# Binding the helical face of an HPt domain

The target is an HPt domain-containing protein from Kiloniella, and the sequence used here may represent just one domain of it. The binder is a helical minibinder of 94 residues.

Target sequence: MSNEVGEETIPFLVEQFRTDLRTHLAGVLDAARVHDVQELERESHTLKSVSGTFGALRLQERMRLINEACRRGEHEPAFKLVADVGDIGSLTMKAYQDN

Starting binder: SKEKDKRLYKQIKAFLEIQKNMEKELKELGIEDTEEARELKSAMKEFKEVFDEAVKKNGKKPIGKEAKKKLSLLALKIYRLYKSILSKYNEENQ

Backbone model:
Amino acid sequence: MSNEVGEETIPFLVEQFRTDLRTHLAGVLDAARVHDVQELERESHTLKSVSGTFGALRLQERMRLINEACRRGEHEPAFKLVADVGDIGSLTMKAYQDN
Amino acid sequence: SKEKDKRLYKQIKAFLEIQKNMEKELKELGIEDTEEARELKSAMKEFKEVFDEAVKKNGKKPIGKEAKKKLSLLALKIYRLYKSILSKYNEENQ
């Protein structure tokens, strides 16, 4: 395989945004799976910002709620809010897959 | 080549969509009127102007090397400005 010099900047930047979304979505789901509230707080904060960049408003709003629950010490509500994040995330990734 | 240019067009269109969402995020955070946000919007405007002119001039032909260089430099500027703005906002609002 050969690298495309000079023409790869924009595709690279777009892929960086996609990778960030994918990475932090997995981080939220993993934190909930192992009941790590501190990690859930951190990952939801980051994914909220990344979701905003992609205009993934439903995912962004859900991350905002999860993060706030973590910050207030409302651990069970926070985990409950993660229950359908996998489905929300899958729909989000599908919407941007053609790019 | 034609295939590389088709892919580049698609990635530029994807990046333009990301730019629109950057503007929405800045507005929702209430930081759209800062000096850095204005510089970002100016770079976005120039990016779109360079792209639109390249499409107009070239039609079905590949985008010229100068236009590709300008678009790449503007994309990097846009990326760096946006990350800087968000980093400062997050530090101030932790």

The site is mostly helical. One stretch of the target presents the nonpolar I10, P11, L13, V14 and F17, flanked by acidic E7 and D20. Another presents H45, K48, S49, G52, T53 and F54. The binder meets this surface mainly through its first and third helices.

All structures and binding effects here are computed and await experimental confirmation. Each mutant is built on the working design, the best so far, and compared with it. Changed positions always belong to the binder.

## 1. Positions 18 and 29

The mutant changes I to L at position 18 and L to E at position 29, both in helix 1. I18 rests against target V14 and F17, while L29 has no steady partner. In complex with the target, this variant is predicted to enhance affinity.

L18 keeps both contacts and adds target F54, whereas E29 only grazes target K48. Leucine's branching may suit this nonpolar patch better, though neither change is tested alone. The mutant becomes the working design.

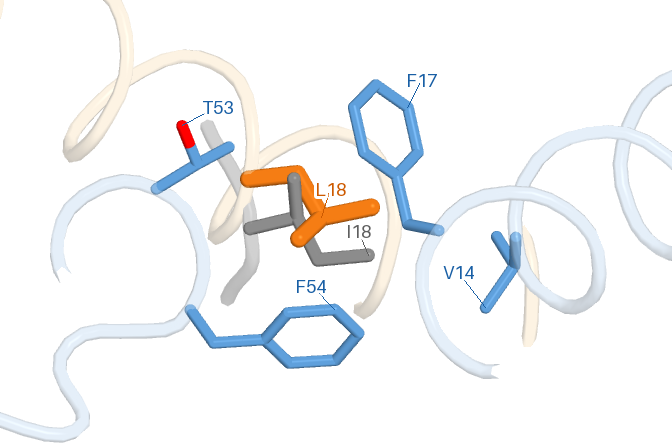
I to L at position 18, with the old side chain gray, the new one orange, and target V14, F17, T53 and F54 blue. These views use one predicted model apiece and draw its polar contacts as dashes; some don't hold up in repeat predictions, and the text doesn't count them.

## 2. Positions 12 and 21

I to T at position 12 accompanies N to S at position 21. I12 brushes target I10, and N21 lies against target T53, hydrogen bonding to its backbone. Think of the pair as a predicted downgrade to binding.

T12 and S21 preserve those interactions, so the contacts do not explain the result. Neither change is kept.

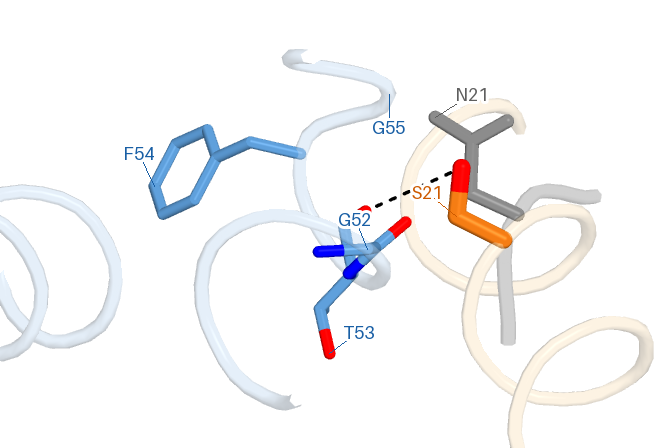
N to S at position 21, beside target G52, T53, F54 and G55.

## 3. Positions 4 and 82

The changes are K to I at position 4 and Y to F at position 82. K4 skims target E7, while Y82, in helix 3, contacts target F17 and T53 and hydrogen bonds to the latter. The mutant is a large computed loss for binding.

I4 has no steady contact, and F82 retains only target F17. The tyrosine hydroxyl probably helps anchor the ring, although removing a lysine near an acidic residue may also cost something. The working design stands.

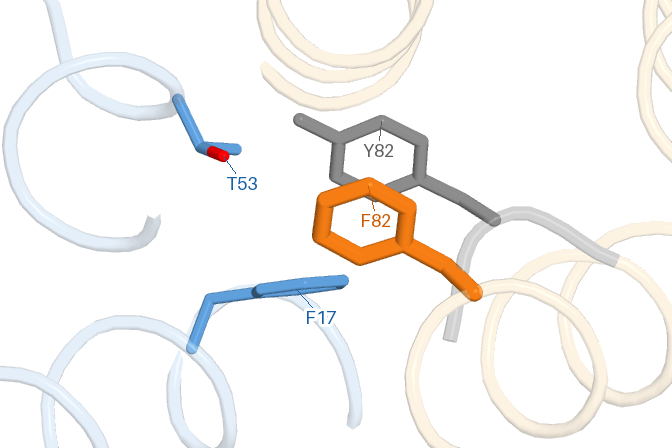
Y to F at position 82, with target F17 and T53.

## 4. Position 75

A to E at position 75 replaces a helix 3 methyl group that sits against target I10. This variant is predicted to reduce affinity sharply.

The binder can no longer be placed reliably on the target, so new contacts cannot be read. A larger, charged group is probably hard to bury against this nonpolar surface. Alanine stays.

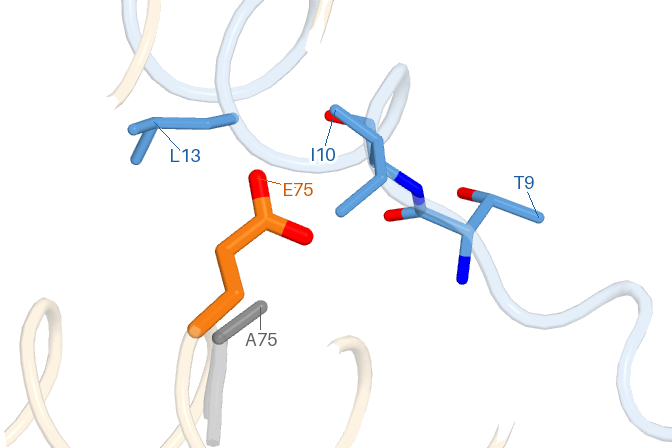
A to E at position 75, near target T9, I10 and L13.

## 5. Positions 25 and 69

E to A at position 25 comes with K to N at position 69. E25, in helix 1, touches target G52 and hydrogen bonds to target Q60; K69, in helix 3, has no lasting contact. Think of these changes as a major downgrade to modelled binding.

A25 loses both interactions, and N69 merely grazes target G6. Alanine may be too short to cover this surface, but the lysine's removal could also matter. Both changes are dropped.

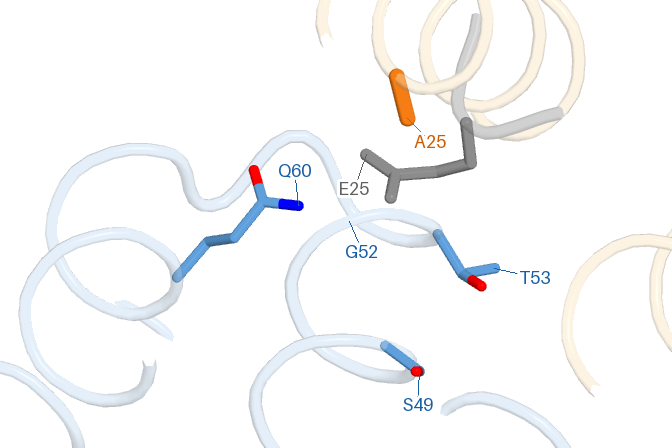
E to A at position 25, with target S49, G52, T53 and Q60.

## 6. Positions 25 and 69

E to D at position 25 shortens the side chain that reaches target G52 and Q60, while K to R at position 69 alters a residue with no steady partner. Although both charges are conserved, the pair is a large predicted loss for binding.

D25 hydrogen bonds to target S49 instead, R69 remains unengaged, and binder Y82 loses its packing against target T53. The shorter acid may favor a poorer local arrangement, though position 69 again clouds the comparison. Neither change is kept.

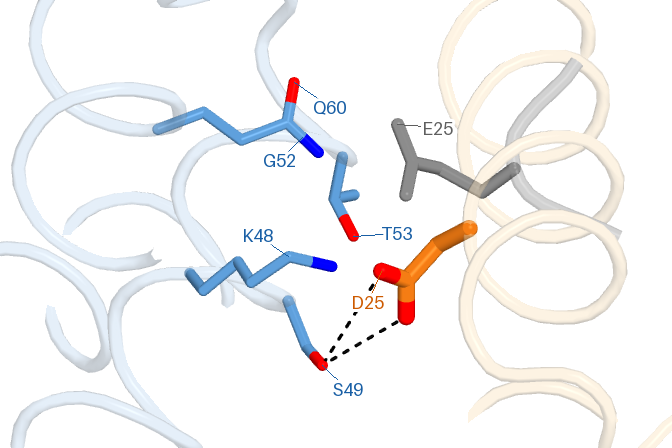
E to D at position 25, near target K48, S49, G52 and Q60.

## 7. Position 25

E to V at position 25 puts a branched, nonpolar residue where glutamate meets target G52 and Q60. In the modelled complex, this is an affinity-enhancing change.

V25 still covers target G52, and binder E28 takes over the hydrogen bond to target Q60. Binder L18 and Y89 gain contacts with target T53 and H45, respectively. Valine probably fills the space over glycine without the cost of partly burying a charge. It joins the working design.

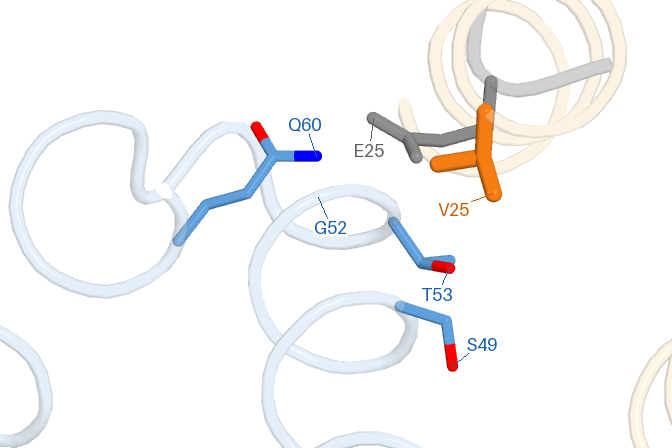
E to V at position 25, beside target S49, G52, T53 and Q60.

## 8. Positions 18 and 75

This mutant combines L to Y at position 18 with A to Q at position 75. L18 nestles among target V14, F17, T53 and F54, and A75 meets target I10. Think of the combination as a steep downgrade to predicted binding.

Y18 touches only target L13 and F54. Q75 keeps target I10 and hydrogen bonds to the backbone of target T9, but binder F15 loses target I10 and V14. Added bulk at either position may disturb the surrounding packing. The mutant is set aside.

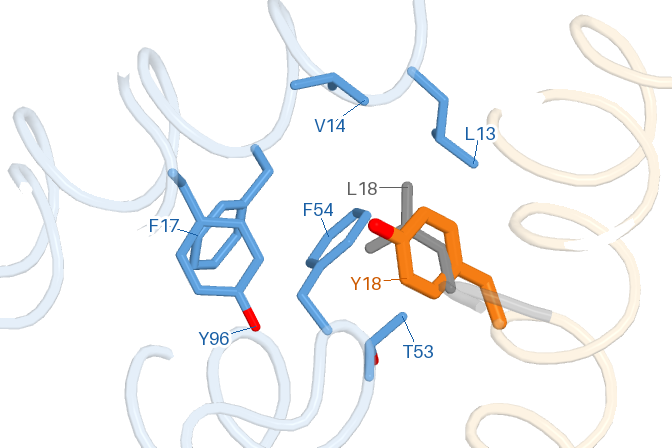
L to Y at position 18, among target L13, V14, F17, T53 and F54.

## 9. Positions 11 and 90

Q to A at position 11 is paired with N to D at position 90. Q11, in helix 1, leans on target P11; N90, in helix 3, touches and hydrogen bonds to target H45. The pair is a computed gain for binding.

A11 contacts both target I10 and P11, binder L8 also reaches target I10, and D90 keeps the histidine interactions. Alanine may let the helix settle closer, and aspartate may accept a stronger hydrogen bond, but their shares cannot be separated. Both enter the working design.

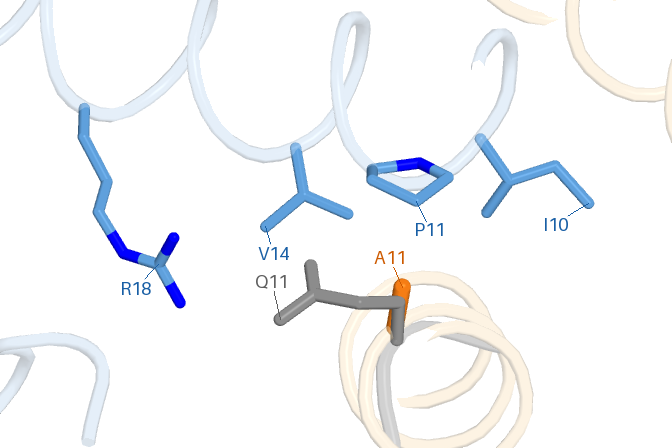
Q to A at position 11, with target I10, P11 and V14.

## 10. Positions 18 and 24

The changes are L to W at position 18 and K to V at position 24. L18 contacts target V14, F17, T53 and F54, while K24 brushes target L57. The variant is expected to reduce affinity.

W18 keeps target F17 and T53, adding a hydrogen bond to the latter, but gives up target V14 and F54. V24 has no steady contact. Binder A14 and F15 also lose target V14, suggesting that the large ring disrupts neighboring packing. The working design is unchanged.

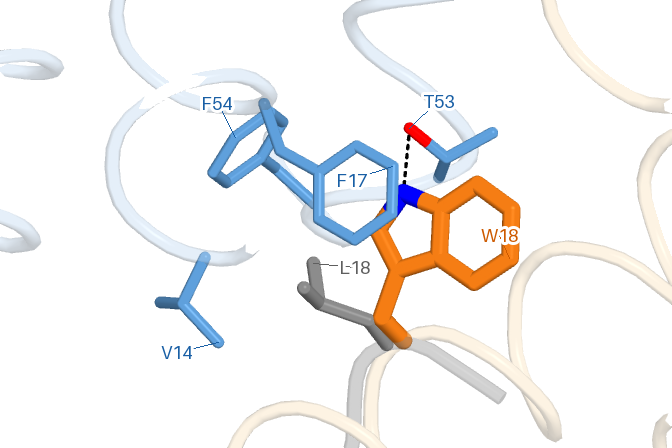
L to W at position 18, with target V14, F17, T53 and F54.

## 11. Positions 8 and 75

L to Y at position 8 and A to Y at position 75 replace two residues that touch target I10. Think of this as a severe downgrade to computed binding.

The binder shifts, with Y8 meeting target V5 and G6, and Y75 meeting target V5, T9 and L13. The space around target I10 seems too tight for one or both rings. Neither is kept.

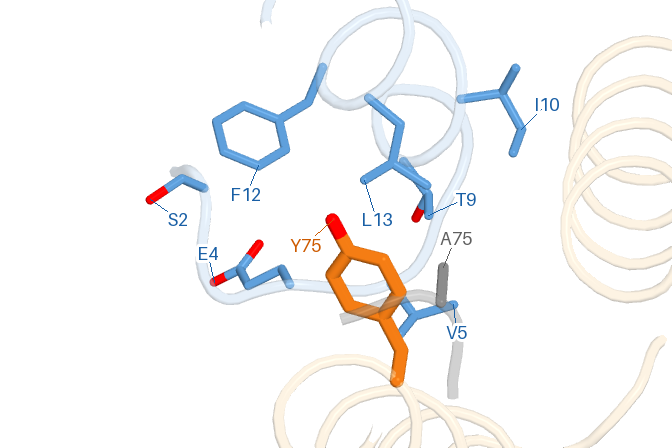
A to Y at position 75, near target V5, T9, I10 and L13.

## 12. Positions 68 and 73

Helix 3 receives K to M at position 68 and L to M at position 73. K68 forms a salt bridge with target E7, and L73 touches target V5. The pair is predicted to be roughly binding-neutral.

M73 preserves its contact, while M68 only skims target E7 and I10. Binder K4 now pairs with target E7, which may compensate for the lost bridge. The working design stays as it is.

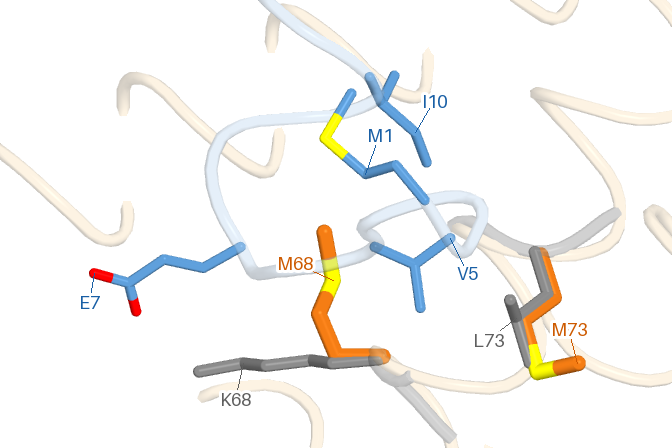
K to M at position 68 and L to M at position 73, with target V5, E7 and I10.

## 13. Positions 12 and 75

I to W at position 12 accompanies A to Q at position 75. Both original residues rest against target I10. In the modelled complex, the variant is strongly affinity-reducing.

The binder moves, leaving W12 without a steady partner and Q75 against target T9. Crowding is again plausible, though either change could contribute. Both are discarded.

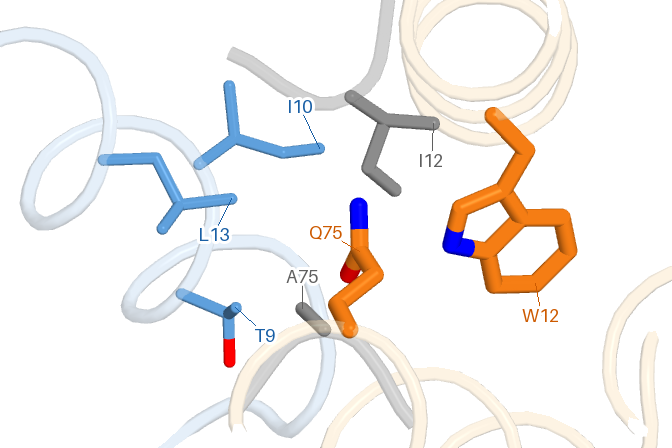
A to Q at position 75 and I to W at position 12, with target T9, I10 and L13.

## 14. Positions 75 and 83

The mutant carries A to T at position 75 and K to R at position 83. A75 touches target I10, and K83 forms a salt bridge with target D20. Think of it as a downgrade to expected binding.

R83 maintains the bridge. T75 reaches target I10 and L13, but binder F15 and F47 both lose target I10. Even modest extra bulk may push these neighbors away. The working design stands.

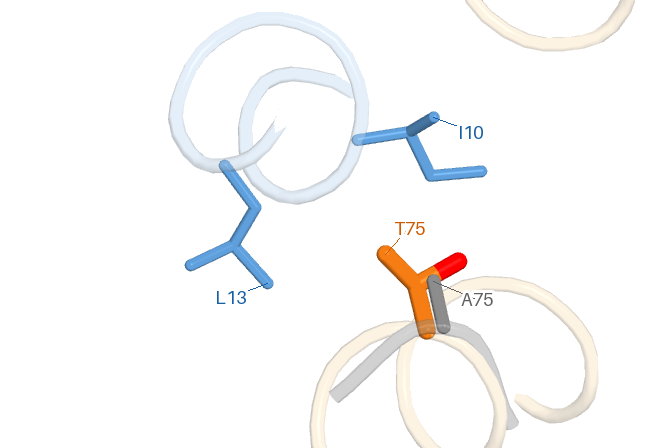
A to T at position 75, beside target I10 and L13.

## 15. Positions 71 and 86

L to F at position 71 comes with L to E at position 86, both in helix 3. L71 grazes target I10, and L86 lies against target S49. The pair is a predicted loss for binding.

F71 engages target I10 more fully, but binder I12 loses it. E86 only brushes target S49 and V50, and binder Y82 loses its hydrogen bond to target T53. Either disturbance could be responsible, and neither change is kept.

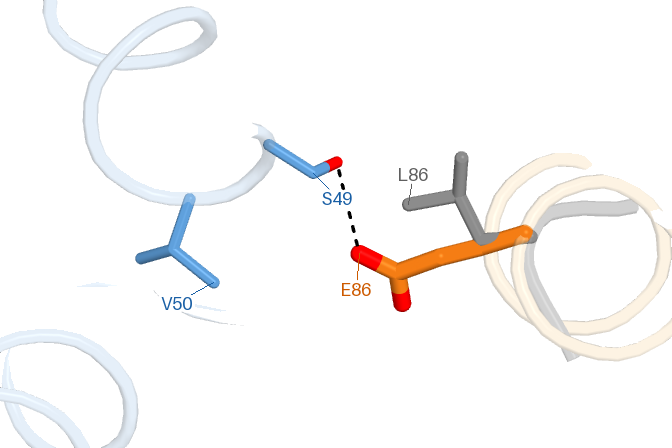
L to E at position 86, with target S49 and V50.

## 16. Positions 18 and 75

The changes are L to R at position 18 and A to P at position 75. L18 occupies the patch around target F17 and F54, and A75 faces target I10. The variant is predicted to reduce affinity greatly.

No reliable arrangement of the complex emerges. Arginine brings charge to a largely nonpolar patch and proline tends to break helices, so either could be the cause. Both are dropped.

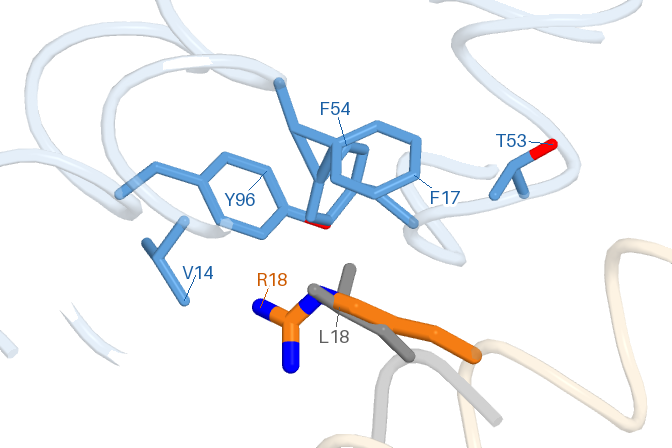
L to R at position 18, near target V14, F17, T53 and F54.

## 17. Position 21

N to Q at position 21 adds one methylene to the side chain that hydrogen bonds to the backbone of target T53. Think of it as a large downgrade to modelled binding.

Q21 touches target T53 and G55 but lacks the hydrogen bond, probably because its amide overshoots the backbone partner. Asparagine stays.

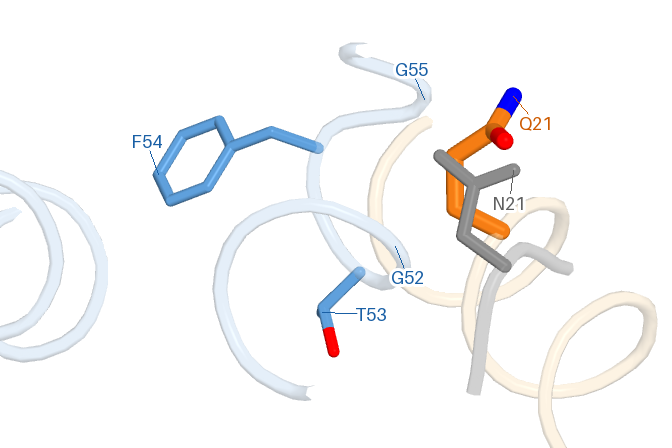
N to Q at position 21, beside target G52, T53, F54 and G55.

## 18. Positions 14 and 29

A to V at position 14 is combined with E to Q at position 29. Binder A14 touches target V14, and E29 now forms a salt bridge with target K48. The pair is computed to be about binding-neutral.

The new valine keeps its contact, although binder L18 loses target V14, and Q29 only grazes target S49. The bridge may contribute little, or the changes may offset each other. Neither is adopted.

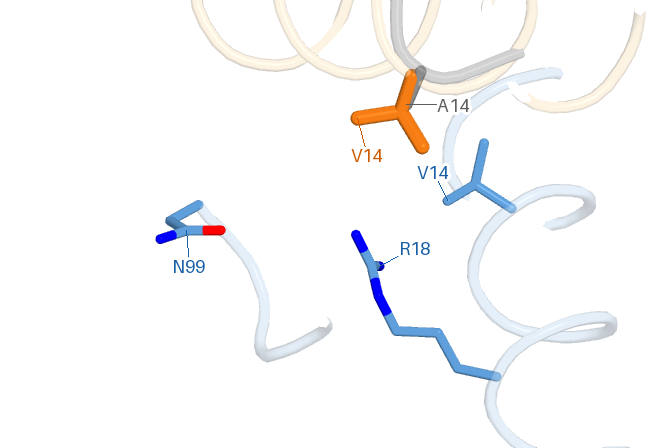
A to V at position 14, with target V14, R18 and N99.

## The resulting design and the target's preferences

The best design is mutant 9, which carries A11, L18, V25, E29 and D90. It is predicted to bind far better than the starting binder, through a confidently modelled interface.

Final binder: SKEKDKRLYKAIKAFLELQKNMEKVLKEEGIEDTEEARELKSAMKEFKEVFDEAVKKNGKKPIGKEAKKKLSLLALKIYRLYKSILSKYDEENQ

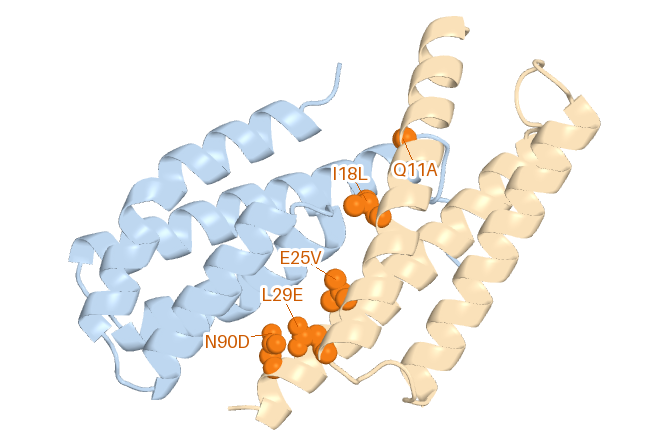
The final complex, with the target pale blue, the binder pale orange, and side chains that differ from the start as orange spheres.

The predictions favor a closely fitted nonpolar center. Target I10 is enclosed by the binder's small A11 and A75 together with L8, I12, F15 and F47. Target L13, V14 and F17 are covered by a group including binder L18, M22, L76 and Y79. Of the residues tried, leucine is favored at position 18, and valine at position 25, over target G52.

Around this center, the predictions favor polar groups with the appropriate reach: binder N21 and Y82 for target T53, and binder D90 for target H45. Binder K83 pairs with target D20, while the salt bridges from binder K68 and E29 appear more replaceable.

The changes to avoid, on these predictions, are replacing alanine at position 75, placing an aromatic or arginine at position 18, and lengthening position 21. Removing the hydroxyl at position 82 or putting an acid at position 86 also looks unfavorable, although, as at position 18, the evidence comes only from paired changes.